Substitutions in an antibody Fv against a Sphingobacterium DUF4286 protein

The starting design is an antibody Fv that sits across a strand surface and the neighbouring helices of a DUF4286 domain-containing protein from Sphingobacterium. Nothing here is measured: all structures and outcomes are computed predictions.

Target: MYLYNISIIIEESQHHALFSWVQQSWIPTLPADTKLLKMVNSPHEGYTYCIQLIVNDEQQIQHFQSEHISSLQAHIAQHHSEKAFIFDSVMQYL

Starting design: VH: QVQLVQSGAEVKKPGASVKVSCKAFGYKFLFFKIHWVRQAPGQGLEWVGWIFPLDATTNYAQKFQGRVTMTRDTSISTAYMELSRLRSDDTAVYYCARMNQTLSALDIWGQGTMVTVSS VL: DIQMTQSPSSVSASVGDRVTIACRASESVGSFLNWYQQRPGKAPQLLIYAADTLHSGVPSRFSGSGSGTDFTLTINSLQPEDFATYYCQQSLLHTVTFGGGTKLEIK

Modelled complex:
């Protein structure tokens, strides 16, 4: 059993626009068990948000990427290039 | 001027180890995974693995598990790949490349480091 | 792992020709398919990401198409600088798989 985490780092100048779109347009399309988190006491500038989903295998990660991450990527590339960044992590429950 | 600059060519004997460096310039080093890709003479591209500079986590191709170690030094924006127990079929050019996860693509590549393994 | 198969392995063409290169994935990768150009003695360079999106600075004579398992790179009006090897690459997961490459020879 794995936790799939996607971090979104948003420069202050882009924060209102991108996070509004994330909350109003993107989040409603995600599975109900997806969690949205804001990082408290981030060690770097800007705003960091995390999207988390529990998955059983890589196929579930692939499905989530194809259905949901691709639209986030396209939006950031089109509107927030070089001023918002994403990265992901896969963690295994012990 | 976003770029990755690698260390110079290496000549090694079988059984030795090699450590290749990759220094990043002009972007936020912490937030982009660094992938390592090799190319044997006249051959295609082969993925070795990646390191995430933010937390030093790694993912290695199964073929290299147990022989490769990827590290980084965030104070100098530099990633490293060390390959041990070298064989003649490890002779290749080794590239580092930045994964831009907004594109899901390797958008910046280092110039490559030739590693030659010969008796 | 997802295996990537490119065809042809080499192609000879003249300047001004249209060239098409195919890439097939062993499993669906959606639109997570990239194309790279590697000129002799140089590092690879990103041409196309997300199956059909040109990377910044790439000439419009390059185009990509496809989704799922079958993808195509097209070069319209081939130029002398397009002499290179082209690789497809899947980027769906935390691992990376390249196709075997297609060597484009101009003549």
């Amino acid at each position: 059993m794995y936790l799939y985490n996607i971090s979104i780092i948003i420069e202050e100048s882009q924060h209102h626009a991108l996070f509004s779109w994330v909350q109003q347009s993107w989040i409603p399309t995600l599975p109900a068990d997806t969690k949205l988190l804001k990082m408290v006491n981030s060690p770097h500038e800007g705003y960091t948000y995390c999207i988390q989903l529990i998955v059983n295998d890589e196929q579930q990660i692939q499905h989530f990427q194809s259905e949901h991450i691709s639209s986030l990527q396209a939006h950031i590339a089109q509107h927030h290039s070089e001023k918002a960044f994403i990265f992901d992590s896969v963690m295994q429950y012990l | 001027q976003v770029q990755l600059v690698q260390s110079g060519a290496e000549v090694k004997k079988p059984g030795a180890s090699v450590k290749v460096s990759c220094k990043a310039f002009g972007y936020k080093f912490l937030f982009f995974k660094i992938h390592w890709v090799r190319q044997a003479p006249g051959q295609g591209l082969e993925w070795v693995g990646w390191i995430f500079p933010l937390d030093a986590t790694t993912n290695y191709a199964q073929k290299f598990q147990g022989r490769v170690t990827m590290t980084r030094d965030t104070s100098i924006s530099t990633a490293y790949m060390e390959l041990s127990r070298l064989r003649s079929d490890d002779t290749a050019v080794y590239y580092c490349a930045r994964m831009n996860q907004t594109l899901s693509a390797l958008d910046i590549w280092g110039q490559g480091t030739m590693v030659t393994v010969s008796s | 792992d997802i295996q990537m198969t490119q065809s042809p392995s080499s192609v000879s063409a003249s300047v001004g020709d249209r060239v098409t290169i195919a890439c097939r994935a062993s499993e669906s990768v959606g639109s997570f398919l990239n194309w790279y150009q590697q000129r002799p003695g140089k590092a690879p360079q990103l041409l196309i990401y997300a199956a059909d999106t040109l990377h910044s600075g790439v000439p419009s004579r390059f185009s990509g198409s496809g989704s799922g398992t079958d993808f195509t790179l097209t070069i319209n009006s081939l130029q002398p600088e397009d002499f290179a090897t082209y690789y497809c690459q899947q980027s769906l997961l935390h691992t990376v798989t390249f196709g075997g490459g297609t060597k484009l020879e101009i003549k």

Numbering is sequential along each chain, not by an antibody scheme. Heavy Phe31, Phe32, Phe52 and Leu54 cover a hydrophobic patch formed by target strand residues Ile9, Phe85 and Phe87, while heavy Lys28 and Lys33 make salt bridges with target Glu11 and Asp88. CDR-H3 reaches from the strands to the helical target residues Gln73, Ile76 and Ala77. The light chain lies mainly along the helix that carries target Glu58, Gln62 and Gln65.

Round 1 tries heavy F31W in CDR-H1, and judged against the starting design, the predicted hold on the target is looser. Heavy Phe31 rests against target Ile9 and His44. The tryptophan variant cannot be placed reliably, so it is only an inference that the larger ring lacks room. The starting design remains the working design.

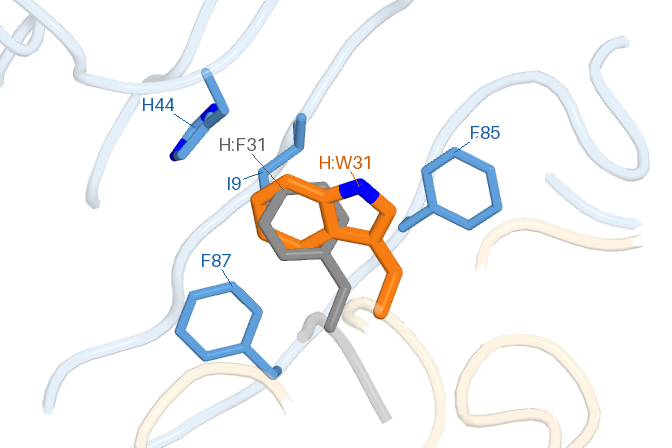
Heavy F31W near target Ile9, His44, Phe85 and Phe87, with the old side chain gray, the new one orange and target residues blue. Here and below, any dashes link polar atoms that lie close in one sampled model; the text follows the consensus of the predictions, so the two can differ.

Round 2 makes heavy Q101S in CDR-H3, and the variant is predicted to bind the target better. The glutamine lies over target Ile86 and Phe87 and hydrogen bonds to Asp88. Serine gives up Phe87 and Asp88, but keeps the Ile86 packing and a backbone hydrogen bond to target Gln73, and adds a bond to the Ile86 backbone. Elsewhere, heavy Leu54 meets target His44 and heavy Arg98 forms a salt bridge with target Glu82, although heavy Asp107 also brings a like charge near that glutamate. The shorter side chain probably lets the loop settle closer to the strand. Q101S is carried forward.

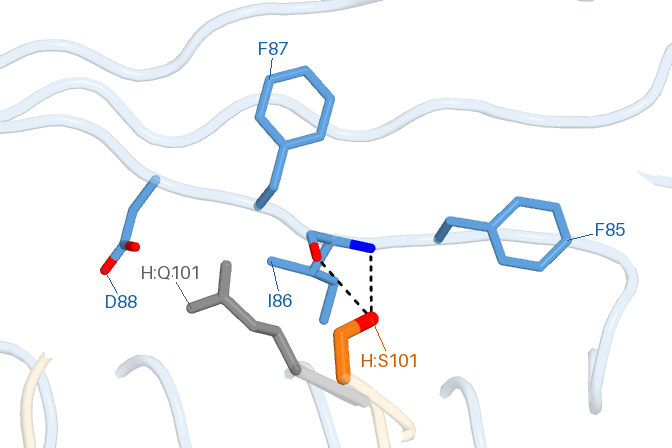
Heavy Q101S beside target Phe85, Ile86, Phe87 and Asp88.

Round 3 introduces heavy F52E in CDR-H2, which one would expect to bind far more weakly than the working design. Heavy Phe52 packs against the ring of target Phe87, and the glutamate variant has no dependable pose. A carboxylate is costly to strip of water and is likely a poor partner for this nonpolar surface. Phenylalanine stays.

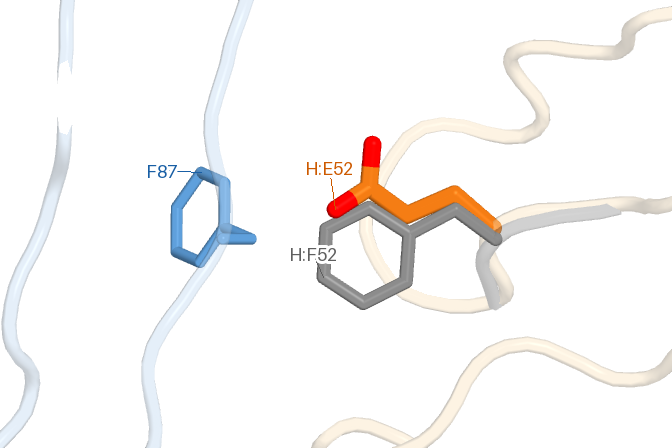
Heavy F52E at target Phe87, with the variant laid onto the earlier design's pose.

Round 4 tests heavy S104H in CDR-H3, and the modelled hold is far looser than the working design's. Heavy Ser104 hydrogen bonds to target Gln73. With histidine the placement of the Fv is uncertain, perhaps because a ring cannot fit where the small hydroxyl does. Serine is retained.

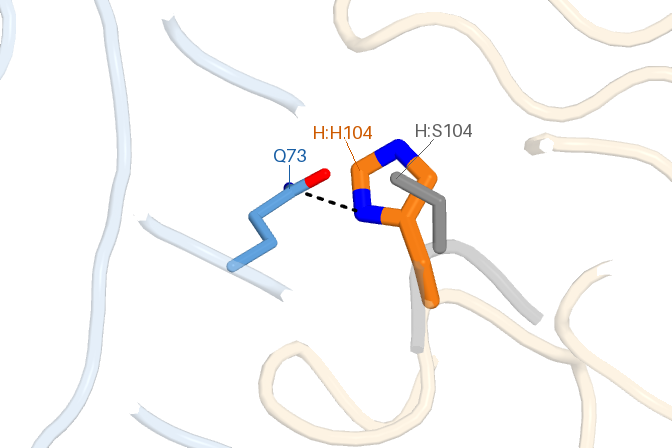
Heavy S104H next to target Gln73.

In round 5, the heavy L54I variant is predicted to bind the target worse. Either side chain at this CDR-H2 position contacts target His44, but heavy Ser101 loses its packing against target Ile86. Isoleucine branches closer to the backbone, which may disturb how the neighbouring loops sit. The working design keeps leucine.

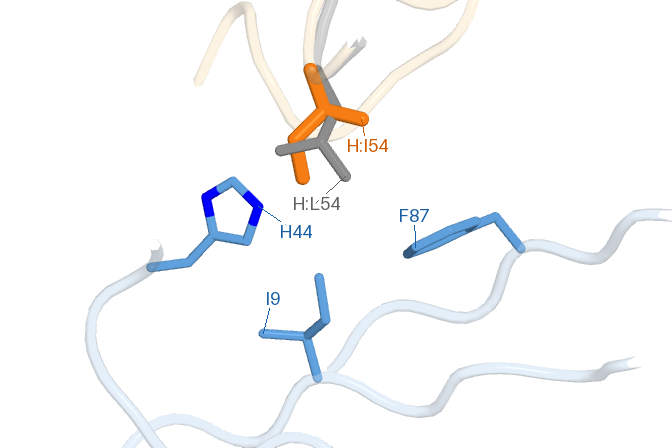
Heavy L54I among target Ile9, His44 and Phe87.

Round 6 combines heavy F52V/heavy R98K/light G30Y, and one would expect far weaker binding than from the working design. Beforehand, heavy Phe52 covers target Phe87, heavy Arg98 pairs with target Glu82, and light Gly30 in CDR-L1 just grazes target Ser66. The variant yields no trustworthy arrangement, and the loss cannot be assigned to any one substitution. None is kept.

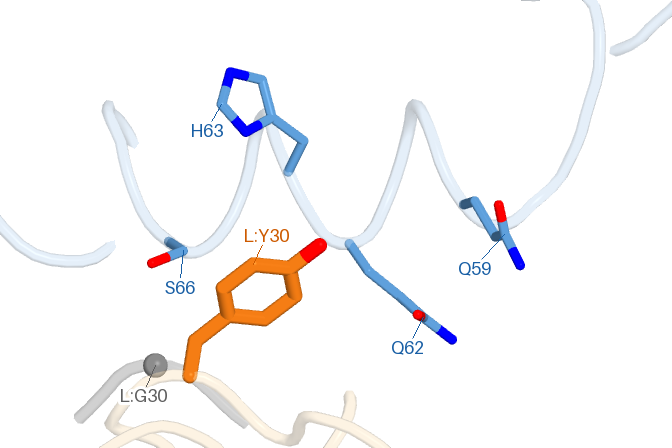
Light G30Y near target Gln59, Gln62, His63 and Ser66.

Round 7 makes light F32Y in CDR-L1, and judged against the working design, the predicted hold is firmer. The phenylalanine simply leans on target Gln65. Tyrosine preserves that contact, packs against target Gln73 as well, and hydrogen bonds to both Gln73 and the Gln65 backbone. The added hydroxyl appears to suit this polar helical face, offering it a hydrogen bonding partner without sacrificing the ring. Light F32Y joins the working design.

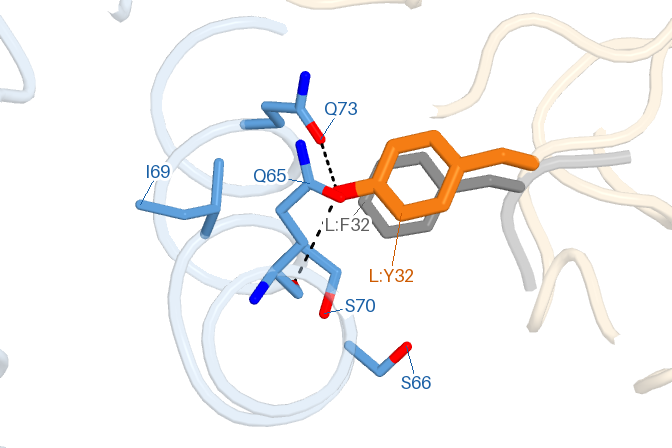
Light F32Y facing target Gln65, Ser66, Ile69, Ser70 and Gln73.

In round 8, the heavy F52M/L54H/S101H variant is computed to bind the target far worse. Locally it looks reasonable: heavy Met52 still contacts target Phe87, heavy His54 hydrogen bonds to target His44 where leucine packed, and heavy His101 lies over target Ile86 and Phe87. However, the bond to the Ile86 backbone disappears. So do the salt bridges from heavy Lys28 to target Glu45 and from heavy Arg98 to target Glu82, along with the contact of heavy Phe32 with Glu82. These losses may outweigh the new contacts, though no single substitution can be blamed. All three are dropped.

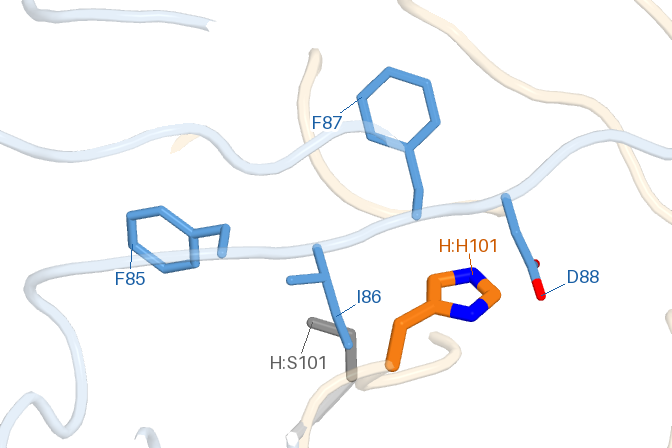
Heavy S101H beside target Phe85, Ile86, Phe87 and Asp88.

Round 9 tries heavy F32Q in CDR-H1, which one would expect to bind more tightly than the working design. The phenylalanine touches target Glu82 and Phe85, whereas glutamine touches only Phe85. Heavy Lys28 now packs against Phe85 too, and light Tyr32 gains a hydrogen bond to the backbone of target Ser70. A flexible polar side chain may be an easier neighbour for the charged Glu82 than a bulky ring. The substitution is carried forward.

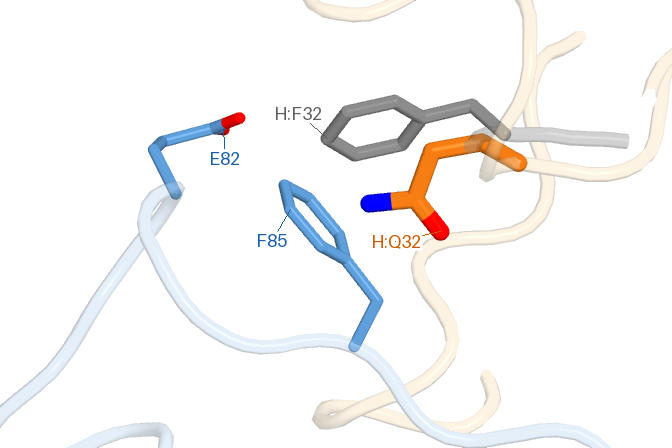
Heavy F32Q with target Glu82 and Phe85.

Round 10 tests light Y32M, and the predicted hold is looser than the working design's. Light Tyr32 packs against target Gln65 and hydrogen bonds to Gln73 and the backbones of Gln65 and Ser70. Methionine only brushes those three residues, and the missing bonds and packing plausibly account for the decline. Tyrosine stays.

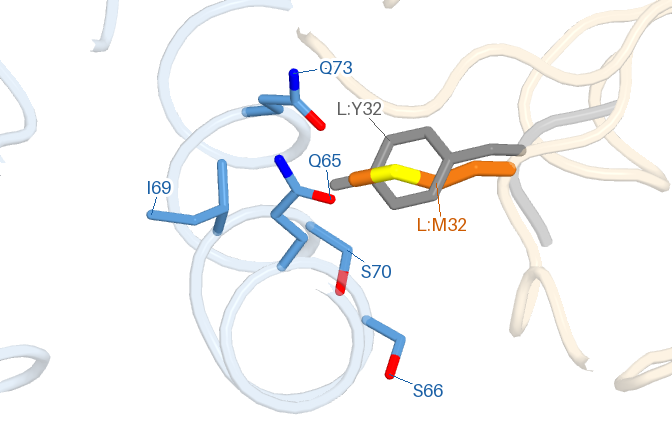
Light Y32M facing target Gln65, Ser70 and Gln73.

In round 11, the light Y32L variant is predicted to bind the target worse. Leucine makes only glancing contact with target Gln65 and Gln73 and forms none of the tyrosine's hydrogen bonds, suggesting that hydrophobic bulk alone is not enough here. The working design is unchanged.

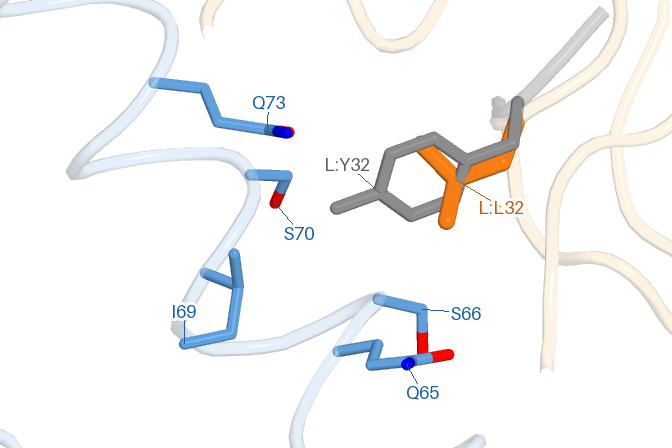
Light Y32L facing target Gln65, Ser70 and Gln73.

Round 12 introduces heavy K28Y in CDR-H1, and one would expect it to bind about as tightly as the working design. The lysine's salt bridge with target Glu11 becomes a hydrogen bond, and both side chains rest on target Phe85. A positive charge therefore seems dispensable if the replacement serves both partners. Lysine is retained.

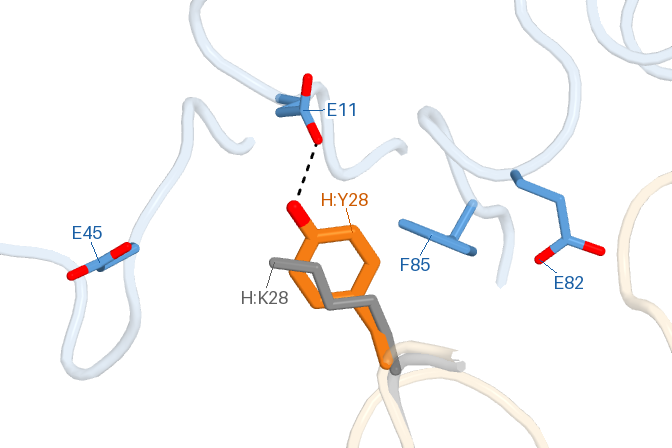
Heavy K28Y among target Glu11, Glu45, Glu82 and Phe85.

Round 13 makes light L92V in CDR-L3, and judged against the working design, the modelled hold is neither firmer nor looser. Leucine contacts target Gln62 and Gln65, with a backbone hydrogen bond to the latter, while valine keeps only Gln62. Light Tyr32 loses its bond to target Ser70, but light Leu93 picks up target Ile61, which may compensate. Valine is not adopted.

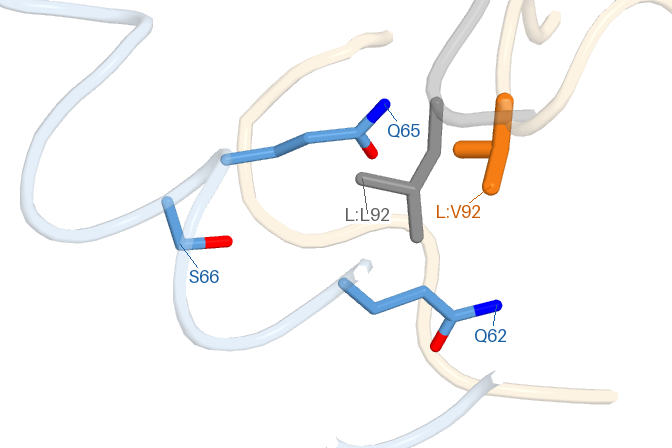
Light L92V beside target Gln62, Gln65 and Ser66.

In round 14, the heavy T102S/light S28G/light L92Q variant is predicted to bind the target better. Heavy Ser102 in CDR-H3 sits against target Ile76 and Ala77, as threonine does. Light Gly28 in CDR-L1 skims target Gln62, where serine has no lasting contact. Light Gln92 gives up the leucine's contacts with target Gln65 but stays against Gln62, hydrogen bonding to its backbone and to target Ser66. Light Glu27 also comes near the like-charged target Glu58. The new hydrogen bonds are a plausible source of the gain, but no variant isolates them. All three substitutions enter the working design.

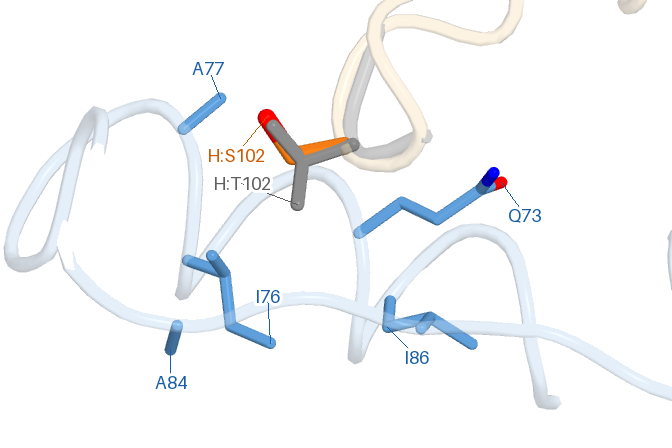
Heavy T102S near target Gln73, Ile76, Ala77 and Ile86.

Round 15 tries heavy Q32Y, which one would expect to bind more weakly than the working design. Tyrosine keeps the contact with target Phe85 and adds a hydrogen bond to target Glu82. Yet heavy Lys28 shifts its packing from Phe85 to target Glu11, heavy Leu54 leaves target Phe87, and light Tyr32 loses its bond to target Ser70. Both rings seen at this position fare worse than glutamine, which points to crowding. Glutamine stays.

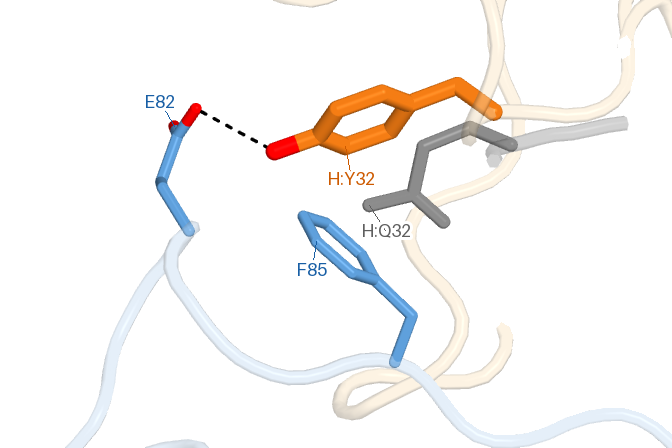
Heavy Q32Y with target Glu82 and Phe85.

Round 16 tests heavy S102L, and the computed hold is looser than the working design's. Leucine meets the same target Ile76 and Ala77 as serine, and heavy Asp107 is no longer close to target Glu82, which ought to help. The contacts do not explain this result. Serine is kept.

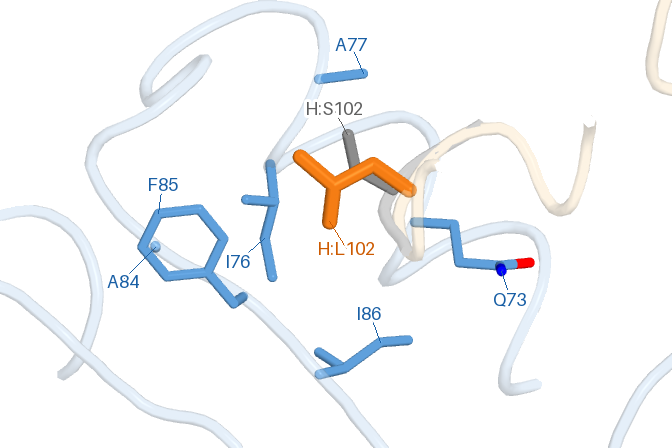
Heavy S102L near target Gln73, Ile76, Ala77 and Ile86.

Round 17 applies light Y32L to the updated working design, and the variant is again predicted to bind worse. The tyrosine's packing and hydrogen bonds give way to a faint touch on target Gln65, and light Gln92 loses its bond to the target Gln62 backbone. Separating light Glu27 from target Glu58 apparently does not make up for this. The substitution is set aside.

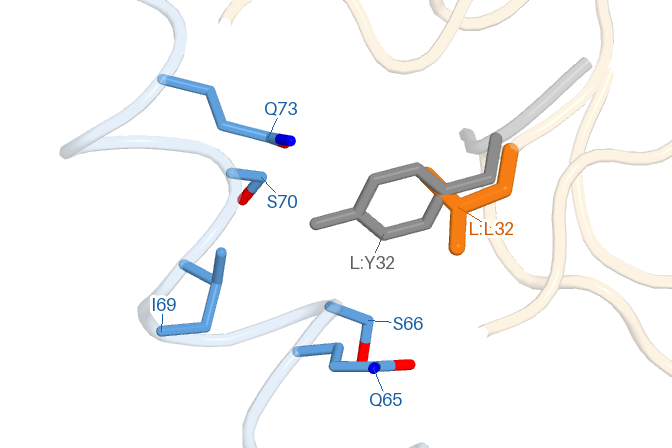
Light Y32L beside target Gln65, Ser66, Ser70 and Gln73.

Round 18 makes light Y32V, and one would expect weaker binding than from the working design. Valine holds no steady contact with the target, probably being too short to reach the tyrosine's partners. The pose shifts, heavy Leu54 leaves target His44, and light Gln92 loses its bond to the target Gln62 backbone. Tyrosine remains.

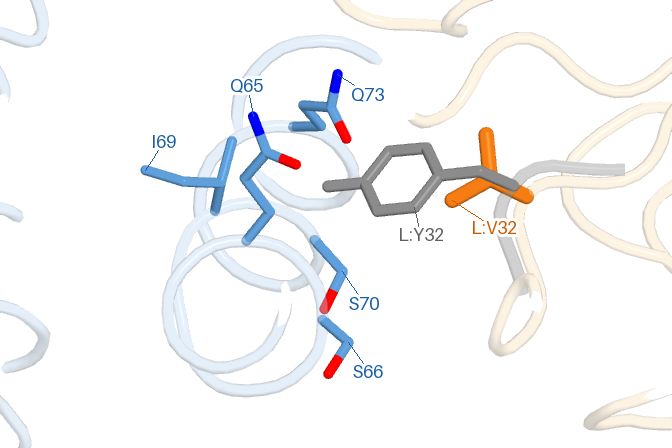
Light Y32V beside target Gln65, Ser66, Ser70 and Gln73.

The best design overall is the one from round 14, carrying heavy F32Q/Q101S/T102S and light S28G/F32Y/L92Q. Its interface is modelled with confidence, and it is predicted to bind far better than the starting design.

Final design: VH: QVQLVQSGAEVKKPGASVKVSCKAFGYKFLFQKIHWVRQAPGQGLEWVGWIFPLDATTNYAQKFQGRVTMTRDTSISTAYMELSRLRSDDTAVYYCARMNSSLSALDIWGQGTMVTVSS VL: DIQMTQSPSSVSASVGDRVTIACRASEGVGSYLNWYQQRPGKAPQLLIYAADTLHSGVPSRFSGSGSGTDFTLTINSLQPEDFATYYCQQSQLHTVTFGGGTKLEIK

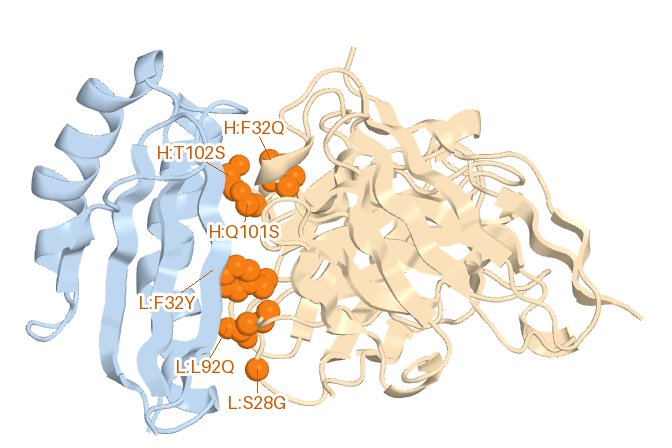
The final complex, with the target pale blue, the binder pale orange and side chains that differ from the start as orange spheres.

On the target's strands and nearby His44, the predictions favor well-fitted hydrophobic cover: phenylalanine at heavy 31 and 52 and leucine at heavy 54. At the acidic edge of that patch they favor glutamine at heavy 32, alongside the salt bridge from heavy Arg98 to target Glu82, and accept lysine or tyrosine at heavy 28. CDR-H3 fares best with small serines at heavy 101, 102 and 104. On the polar helices, the clearest preference is for tyrosine at light 32, whose ring and hydroxyl engage target Gln65, Ser70 and Gln73. Light 92 is more tolerant, with glutamine favored only as part of a combination.

The predictions argue against an acid facing target Phe87, tryptophan at heavy 31, isoleucine at heavy 54, aromatic rings at heavy 32, bulky replacements for the CDR-H3 serines, and aliphatic side chains at light 32.